Interviewer: The target is antibiotic biosynthesis monooxygenase from Bacteroidota.

Target sequence: MEKEVIVKWTIKETETAEILKLLPALAEATKKEPGNVYYAIYQSETNPHELILHERYTDAQAQEDHKNSAHYQAIVAGKIIPHLEAREVYVVKQLF

Starting minibinder sequence: EYYSEAFYEIIADYAEQLMPFVRRILRRRLSRRARRRLRAFIRAYRDFSAALSSGEIDFESEEDRRRIDELYLNLLRAYQENWPLFRKYGLNQ

Co-folded model of the target and the binder:
């Protein structure tokens, strides 16, 4: 069963510029994962420090593989999460 | 397509931070196959890090970019092959 998540990152204002530089490579590496179906990062047009991630994986194992990946651990866990004011994760199912 | 130098450096720094943890696992009682996989990860890290820090990679050169990306992919494969062992011994706990 596919796994789909929506994530909101609220970044500390002084850290946003440096974090944005990491995102192209993070997205590219994630999209090369065999189990990644979809991966997009959006920035709020009214608050540049708020990002939305939309992610879809082929199954629960594929999502776990993403979280275990070198790029997730090095970039998301290591460089991004410590500089967030808030991180909200919504596990979702597409209805339409 | 190839990644930026900064990306490869971030991955190398992460792998370097793992080395004390990896060397502690090596001191445990491991099967021959598990020990071989763990040593392969150390070798992949060393090869990637040495190439990256050599000053000889021209990121404008297709050949050099391909070479560093192959080393990165070798490191990535070795990392993934060892993930069950890393989790067993508490990585990210």
């Amino acid at each position: 069963m596919e796994k789909e998540v929506i994530v909101k990152w609220t970044i500390k204002e002084t850290e946003t510029a440096e974090i944005l530089k990491l995102l192209p490579a993070l997205a590219e590496a994630t999209k090369k994962e065999p189990g990644n179906v979809y991966y997009a990062i959006y920035q709020s047009e009214t608050n540049p420090h708020e990002l939305i991630l939309h992610e879809r994986y082929t199954d629960a194992q594929a999502q776990e593989d993403h979280k275990n990946s070198a790029h997730y651990q090095a970039i998301v866990a290591g460089k991004i999460i410590p500089h967030l004011e808030a991180r909200e994760v919504y596990v979702v199912k597409q209805l339409f | 397509e190839y990644y930026s130098e900064a990306f490869y450096e971030i991955i190398a720094d992460y792998a370097e931070q793992l080395m004390p943890f990896v060397r502690r696992i090596l001191r445990r009682r491991l099967s021959r196959r598990a020990r071989r996989r763990l040593r392969a990860f150390i070798r992949a890290y060393r090869d990637f890090s040495a190439a990256l820090s050599s000053g000889e990679i021209d990121f404008e050169s297709e050949e050099d970019r391909r070479r560093i990306d192959e080393l990165y992919l070798n490191l990535l494969r070795a990392y993934q092959e060892n993930w069950p062992l890393f989790r067993k011994y508490g990585l990210n706990q």

Designer: All structures and outcomes here are computed predictions, not laboratory measurements.

Interviewer: The first mutant is Y79F, in the binder's third helix. The tyrosine hydrogen-bonds to the backbone of target N68 and rests against S69 and A70. What happens without its hydroxyl?

Designer: A predicted loss, so the starting design remains the baseline. Phenylalanine touches target N68, S69, A70 and Q73, but that packing apparently cannot replace the hydrogen bond.

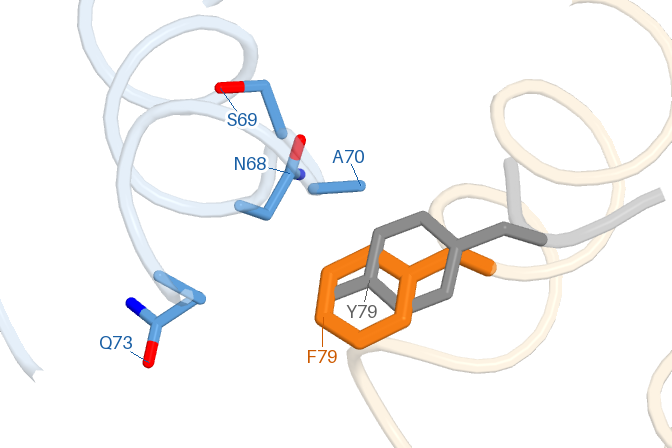
Y79F beside target N68, S69, A70 and Q73, with the old side chain gray, the new one orange and target residues blue. Throughout, dashed lines are the polar contacts of just the one model drawn; the description keeps to bonds found in a majority of the models.

Interviewer: And Y79V, which puts a short, branched side chain at the same site?

Designer: The modelled interface deteriorates sharply, and the binder has no reliable placement. Valine lacks both ring and hydroxyl, so it probably supplies neither the reach nor the bond.

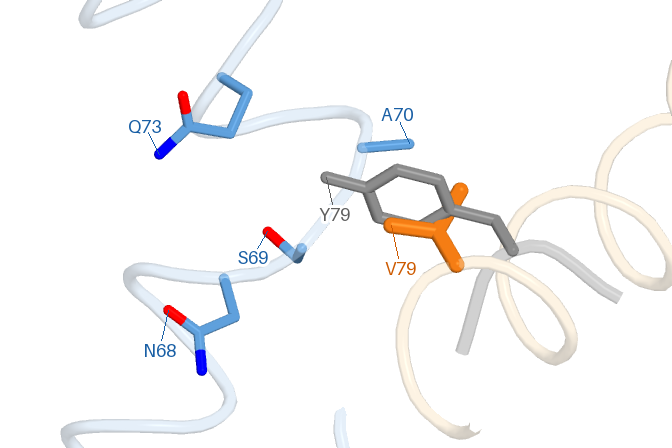
Y79V with target N68, S69, A70 and Q73.

Interviewer: In the binder's first helix, Y14 lies against target Q73 and A74. How does Y14W fare?

Designer: It is favored by the calculation and becomes the baseline. Tryptophan keeps those neighbors and adds target A70, which binder Y79 stops touching. The broader ring likely covers more of this helix, where small alanines leave room.

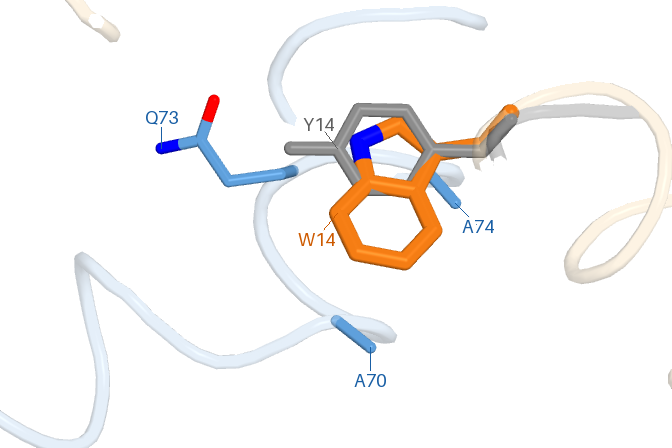
Y14W beside target A70, Q73 and A74.

Interviewer: Binder E1 sits near the like-charged target E28, and its backbone hydrogen-bonds to target K32. What does reversing the charge with E1K do?

Designer: It is computed to be unfavorable. Lysine contacts target E28 and keeps the backbone bond, while the salt bridge from binder R87 to target E64 disappears. The local contacts don't explain the loss.

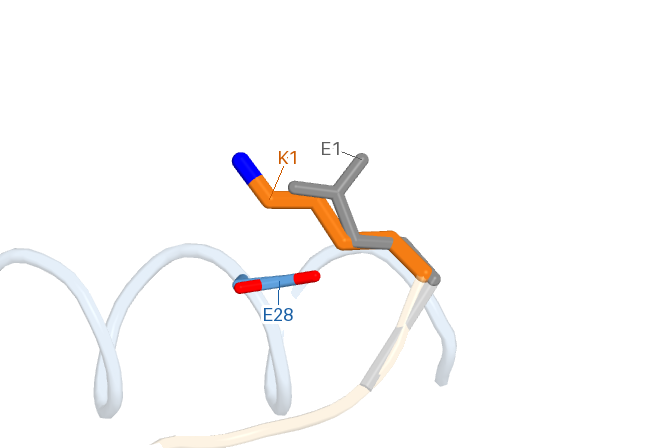
E1K next to target E28.

Interviewer: W83, in the binder's third helix, leans on target D65 and N68. What about W83A?

Designer: A large predicted loss. Alanine makes no lasting contact with the target, and binder R87 loses its bridge to target E64. A methyl group presumably cannot fill the space the indole occupies.

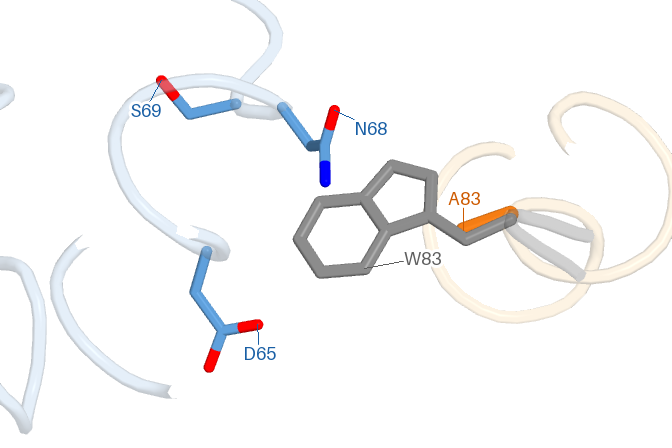
W83A with target D65, N68 and S69.

Interviewer: Its neighbor P84 has no consistent contact with the target. Does P84K matter?

Designer: It is strongly disfavored by the calculation, although lysine makes no stable contact either. Elsewhere, contacts shift: binder I10 leaves target A74 and binder Y79 leaves target S69, while binder Y3 and F7 gain neighbors. Proline may shape the helix in a way that positions the contacting residues.

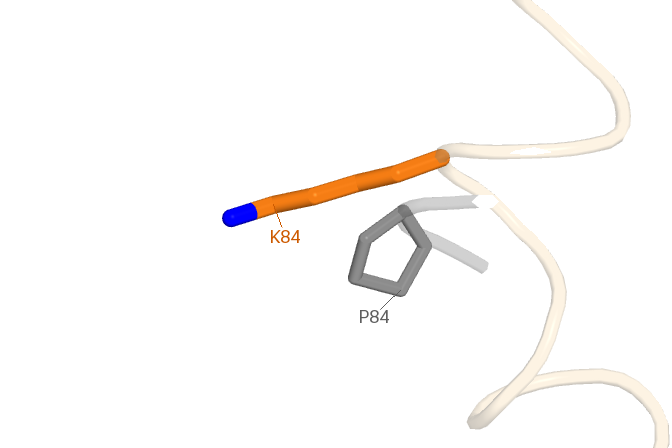
Close-up of the binder substitution P84K.

Interviewer: Near the binder's end, the loop residue N92 hydrogen-bonds to target N68 and touches Q73. What does N92R give?

Designer: The modelled interface deteriorates. Arginine only grazes target Q73 and has no contact with N68, suggesting that a long, charged side chain fits poorly here.

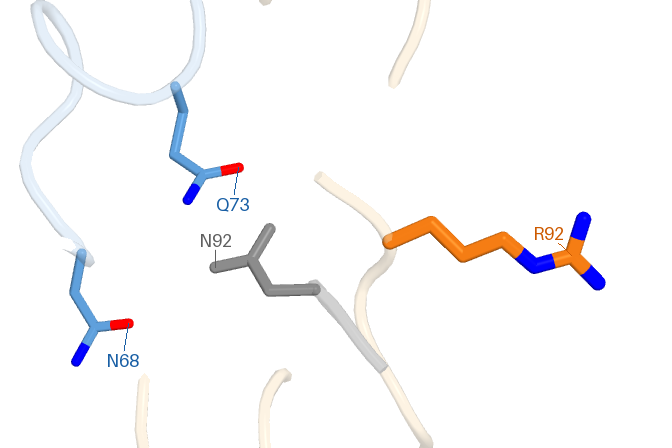
N92R beside target N68 and Q73.

Interviewer: F7, in the binder's first helix, sits against target A25 and I75. How about F7I?

Designer: The prediction is essentially unchanged, and the baseline keeps phenylalanine. Isoleucine meets target A25, E28 and A29, and binder S4 gains hydrogen bonds to target E28. These new interactions may offset lost ones, including the contact with target I75.

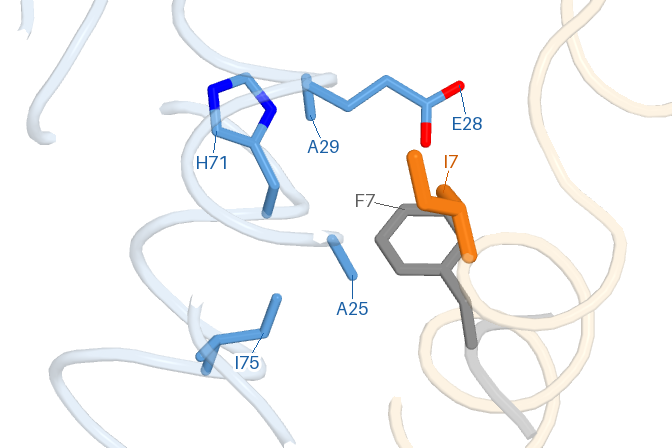
F7I among target A25, E28, A29, H71 and I75.

Interviewer: One turn along, binder I11 contacts target A70. What follows from I11E?

Designer: It is computed to be highly unfavorable, with no dependable arrangement of the complex. A carboxylate would likely have to shed water against a nonpolar patch that offers little in return.

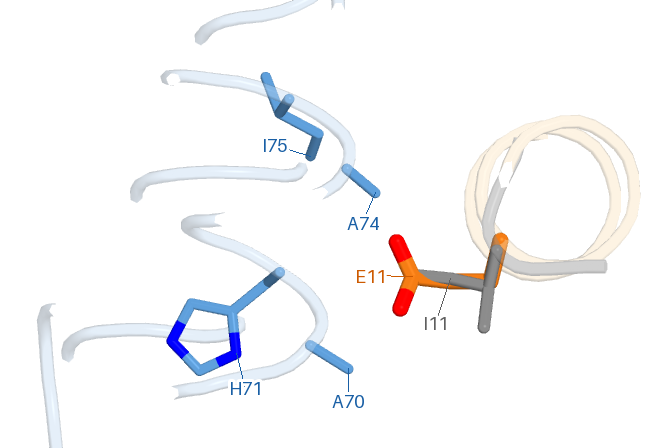
I11E with target A70, H71, A74 and I75.

Interviewer: The binder's R28 is in a loop, without any regular target contact. And R28K?

Designer: Neutral in the calculation, so arginine stays. Lysine doesn't engage the target either, though binder I10 picks up target K79. Keeping the charge at a site outside the interface probably disturbs little.

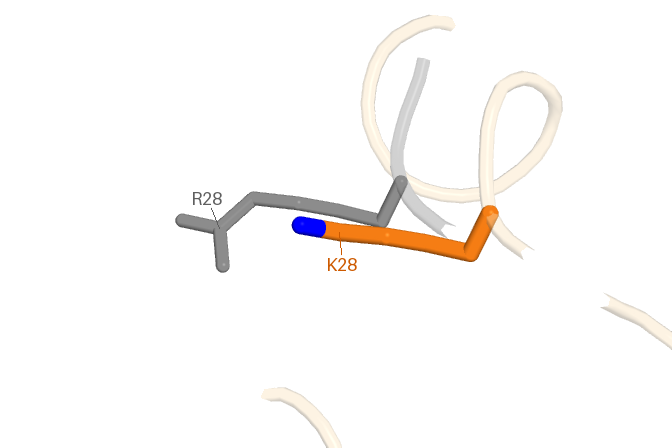
Close-up of the binder substitution R28K.

Interviewer: F7D puts aspartate where the binder's ring meets target A25 and I75. What is the result?

Designer: A large predicted loss, and the binder's position becomes uncertain. Since isoleucine is tolerated, this site seems to need hydrophobic bulk, aromatic or not, which a short, charged side chain lacks.

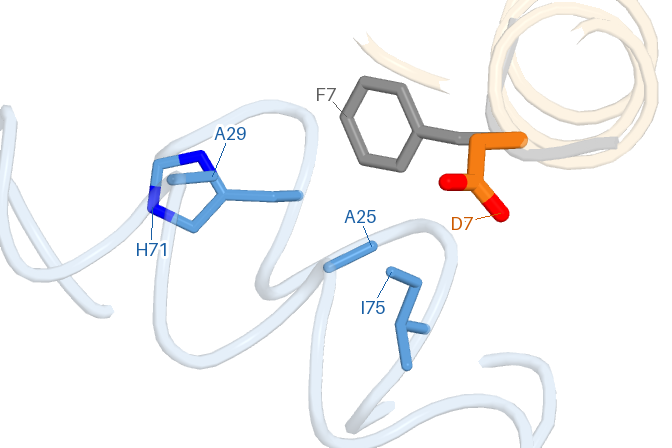
F7D overlaid on the earlier design's pose, with target A25, A29, H71 and I75.

Interviewer: W83R exchanges the indole lying on target D65 and N68 for a positive side chain. How does that go?

Designer: The modelled interface deteriorates greatly. Arginine touches target N68 but forms no salt bridge with D65. The site appears to favor a broad ring surface, and a nearby opposite charge doesn't guarantee pairing.

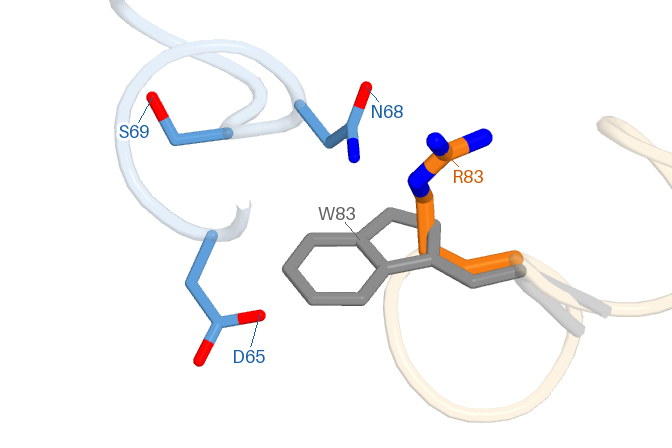
W83R beside target D65, N68 and S69.

Interviewer: R87, in the binder's third helix, forms a salt bridge with target E64. What about R87L?

Designer: The calculation disfavors it. Leucine has no persistent target contact, binder Y79 trades target S69 for A70, and binder N92 leaves target Q73. Removing the charge pair with nothing in its place is the likely cost.

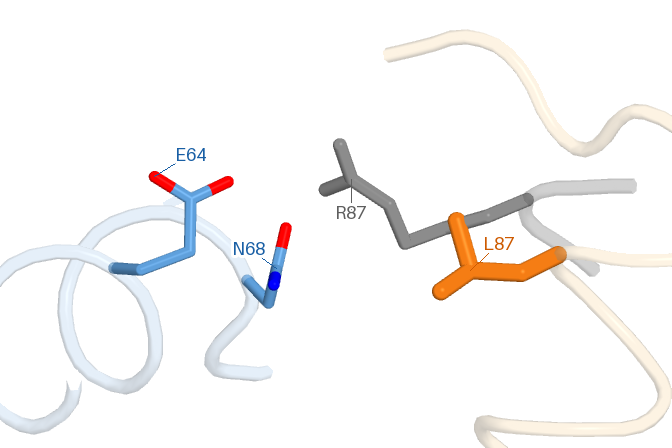
R87L with target E64 and N68.

Interviewer: I11A trims the binder side chain resting on target A70 while keeping it nonpolar. What happens?

Designer: The predicted loss is large, and no well-defined complex emerges. Avoiding charge is evidently not enough, and isoleucine's bulk may be needed to close the gap between the helices.

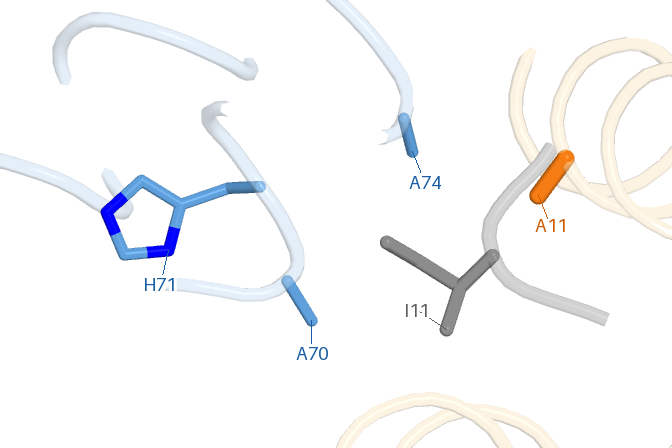
I11A near target A70, H71 and A74.

Interviewer: In the current baseline, binder Y79 bonds to the backbone of target N68 and touches S69. How does Y79Q compare?

Designer: It is strongly disfavored by the calculation. Glutamine preserves the backbone bond, and binder W83 gains a hydrogen bond to target N68. But the contact with target S69 goes, as does binder N92's with target Q73. Hydrogen bonding seems insufficient without the ring.

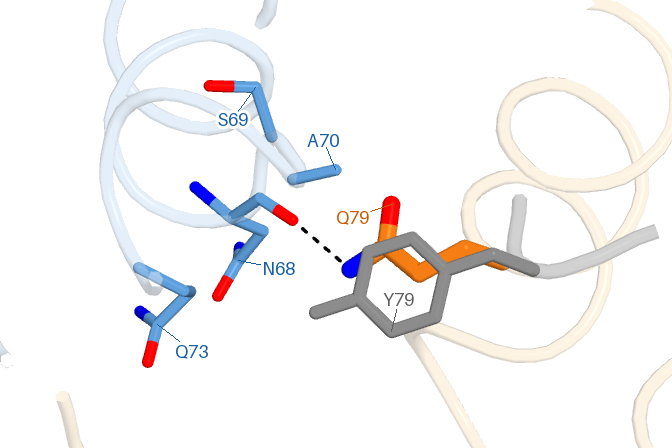
Y79Q beside target N68, S69, A70 and Q73.

Interviewer: And Y79M, offering those same target residues a flexible, nonpolar side chain?

Designer: That is computed to be very unfavorable too. Methionine merely brushes target N68 and Q73. Taken together, the substitutions here suggest that tyrosine provides both a rigid packing surface and a well-placed hydroxyl.

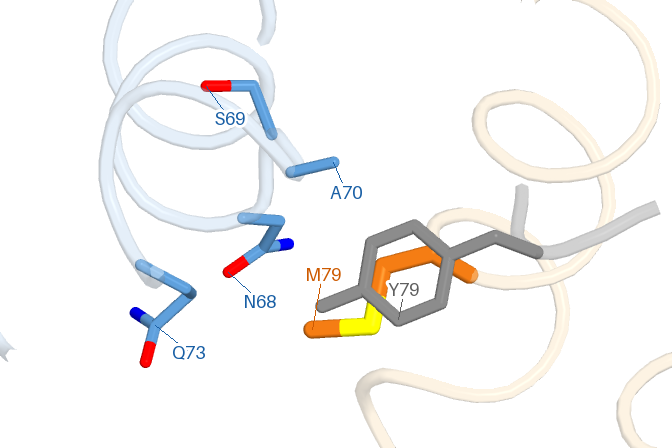
Y79M with target N68, S69, A70 and Q73.

Interviewer: I11W enlarges the binder side chain that contacts target A70. What comes of it?

Designer: The modelled interface deteriorates severely, leaving no trustworthy docking arrangement. Tryptophan is probably too large. Alongside the alanine and glutamate mutants, this points to a snug space for a medium-sized hydrophobic residue.

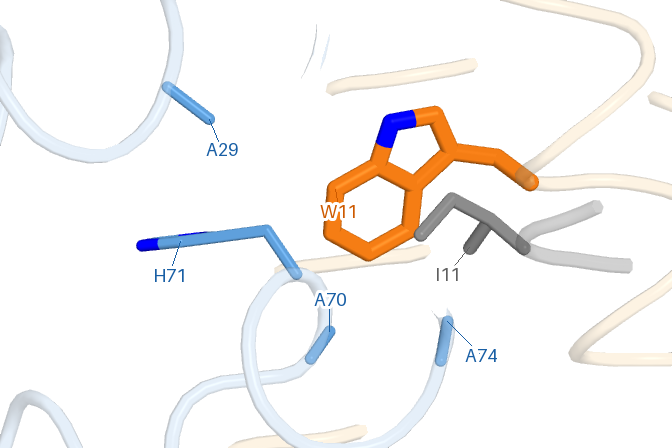
I11W among target A29, A70, H71 and A74.

Interviewer: N92V replaces the binder asparagine that bonds to target N68 and touches Q73. How does it fare?

Designer: A large predicted gain, making this the new baseline. Valine nestles against target N68. Binder Y3 gains a hydrogen bond to target K32, binder I10 reaches target K79, and binder Q93 meets target E64, whose bridge to binder R87 is lost. Compact, branched valine may settle the tail better than asparagine or arginine, with effects across the interface.

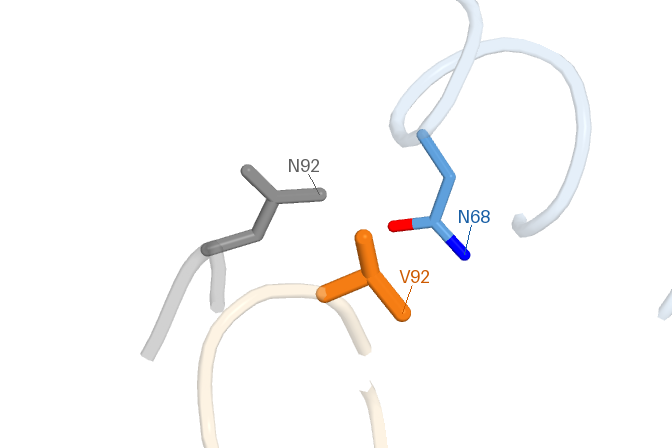
N92V beside target N68, with the old binder overlaid on the new pose.

Interviewer: With valine in place, binder W83 still lies against target D65 and N68. What does W83A do in this setting?

Designer: Again the calculation strongly disfavors it, so tryptophan stays. Alanine has no sustained target contact, and distant packing shifts, with binder Y3 leaving target A25 and binder F7 leaving target I75. The altered tail apparently cannot stand in for the indole.

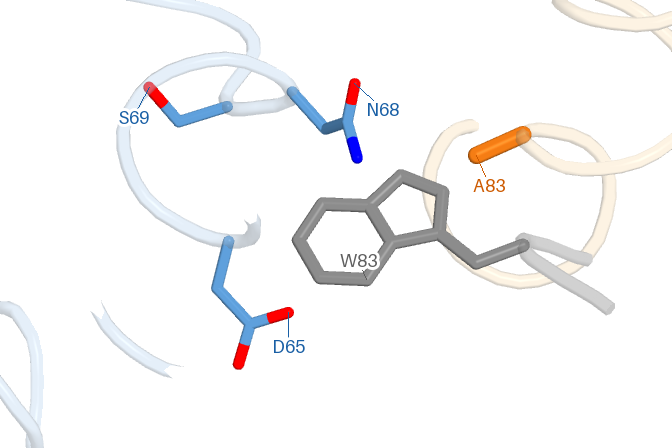
W83A with target D65, N68 and S69.

Interviewer: Which design comes out best overall?

Designer: Y14W/N92V, a large predicted gain over the start, with a confidently modelled interface.

Final sequence: EYYSEAFYEIIADWAEQLMPFVRRILRRRLSRRARRRLRAFIRAYRDFSAALSSGEIDFESEEDRRRIDELYLNLLRAYQENWPLFRKYGLVQ

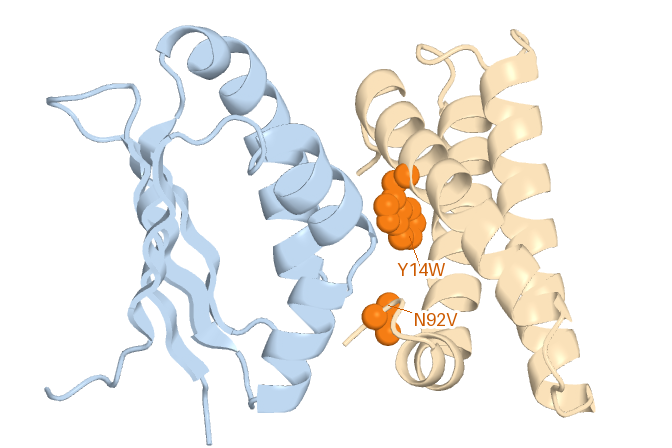
The whole final complex, with the target pale blue, the binder pale orange and the Y14W/N92V side chains as orange spheres.

Interviewer: What does this target want from a binder?

Designer: The predictions favor a hydrophobic face on the binder's first helix, sized to fit each site. Position 7 takes phenylalanine or isoleucine near target A25. Position 11 prefers isoleucine against target A70, and position 14 favors tryptophan across target A70, Q73 and A74. Binder Y3 and I10 extend this surface, though no substitution tests them.

Around target N68, the calculation favors binder Y79 for its ring and its bond to the target backbone, binder W83 for broad packing, and a compact valine at binder position 92. Arginine is preferred to leucine at binder position 87, although the best design does without its salt bridge.

On the binder, the predictions argue against acidic residues at 7 or 11, a much smaller or larger side chain at 11, nonaromatic replacements at 79 or 83, and arginine at 92. They also caution against adding positive charge merely because an acidic target residue is near, and against assuming that P84 is free to change because it makes no steady contact.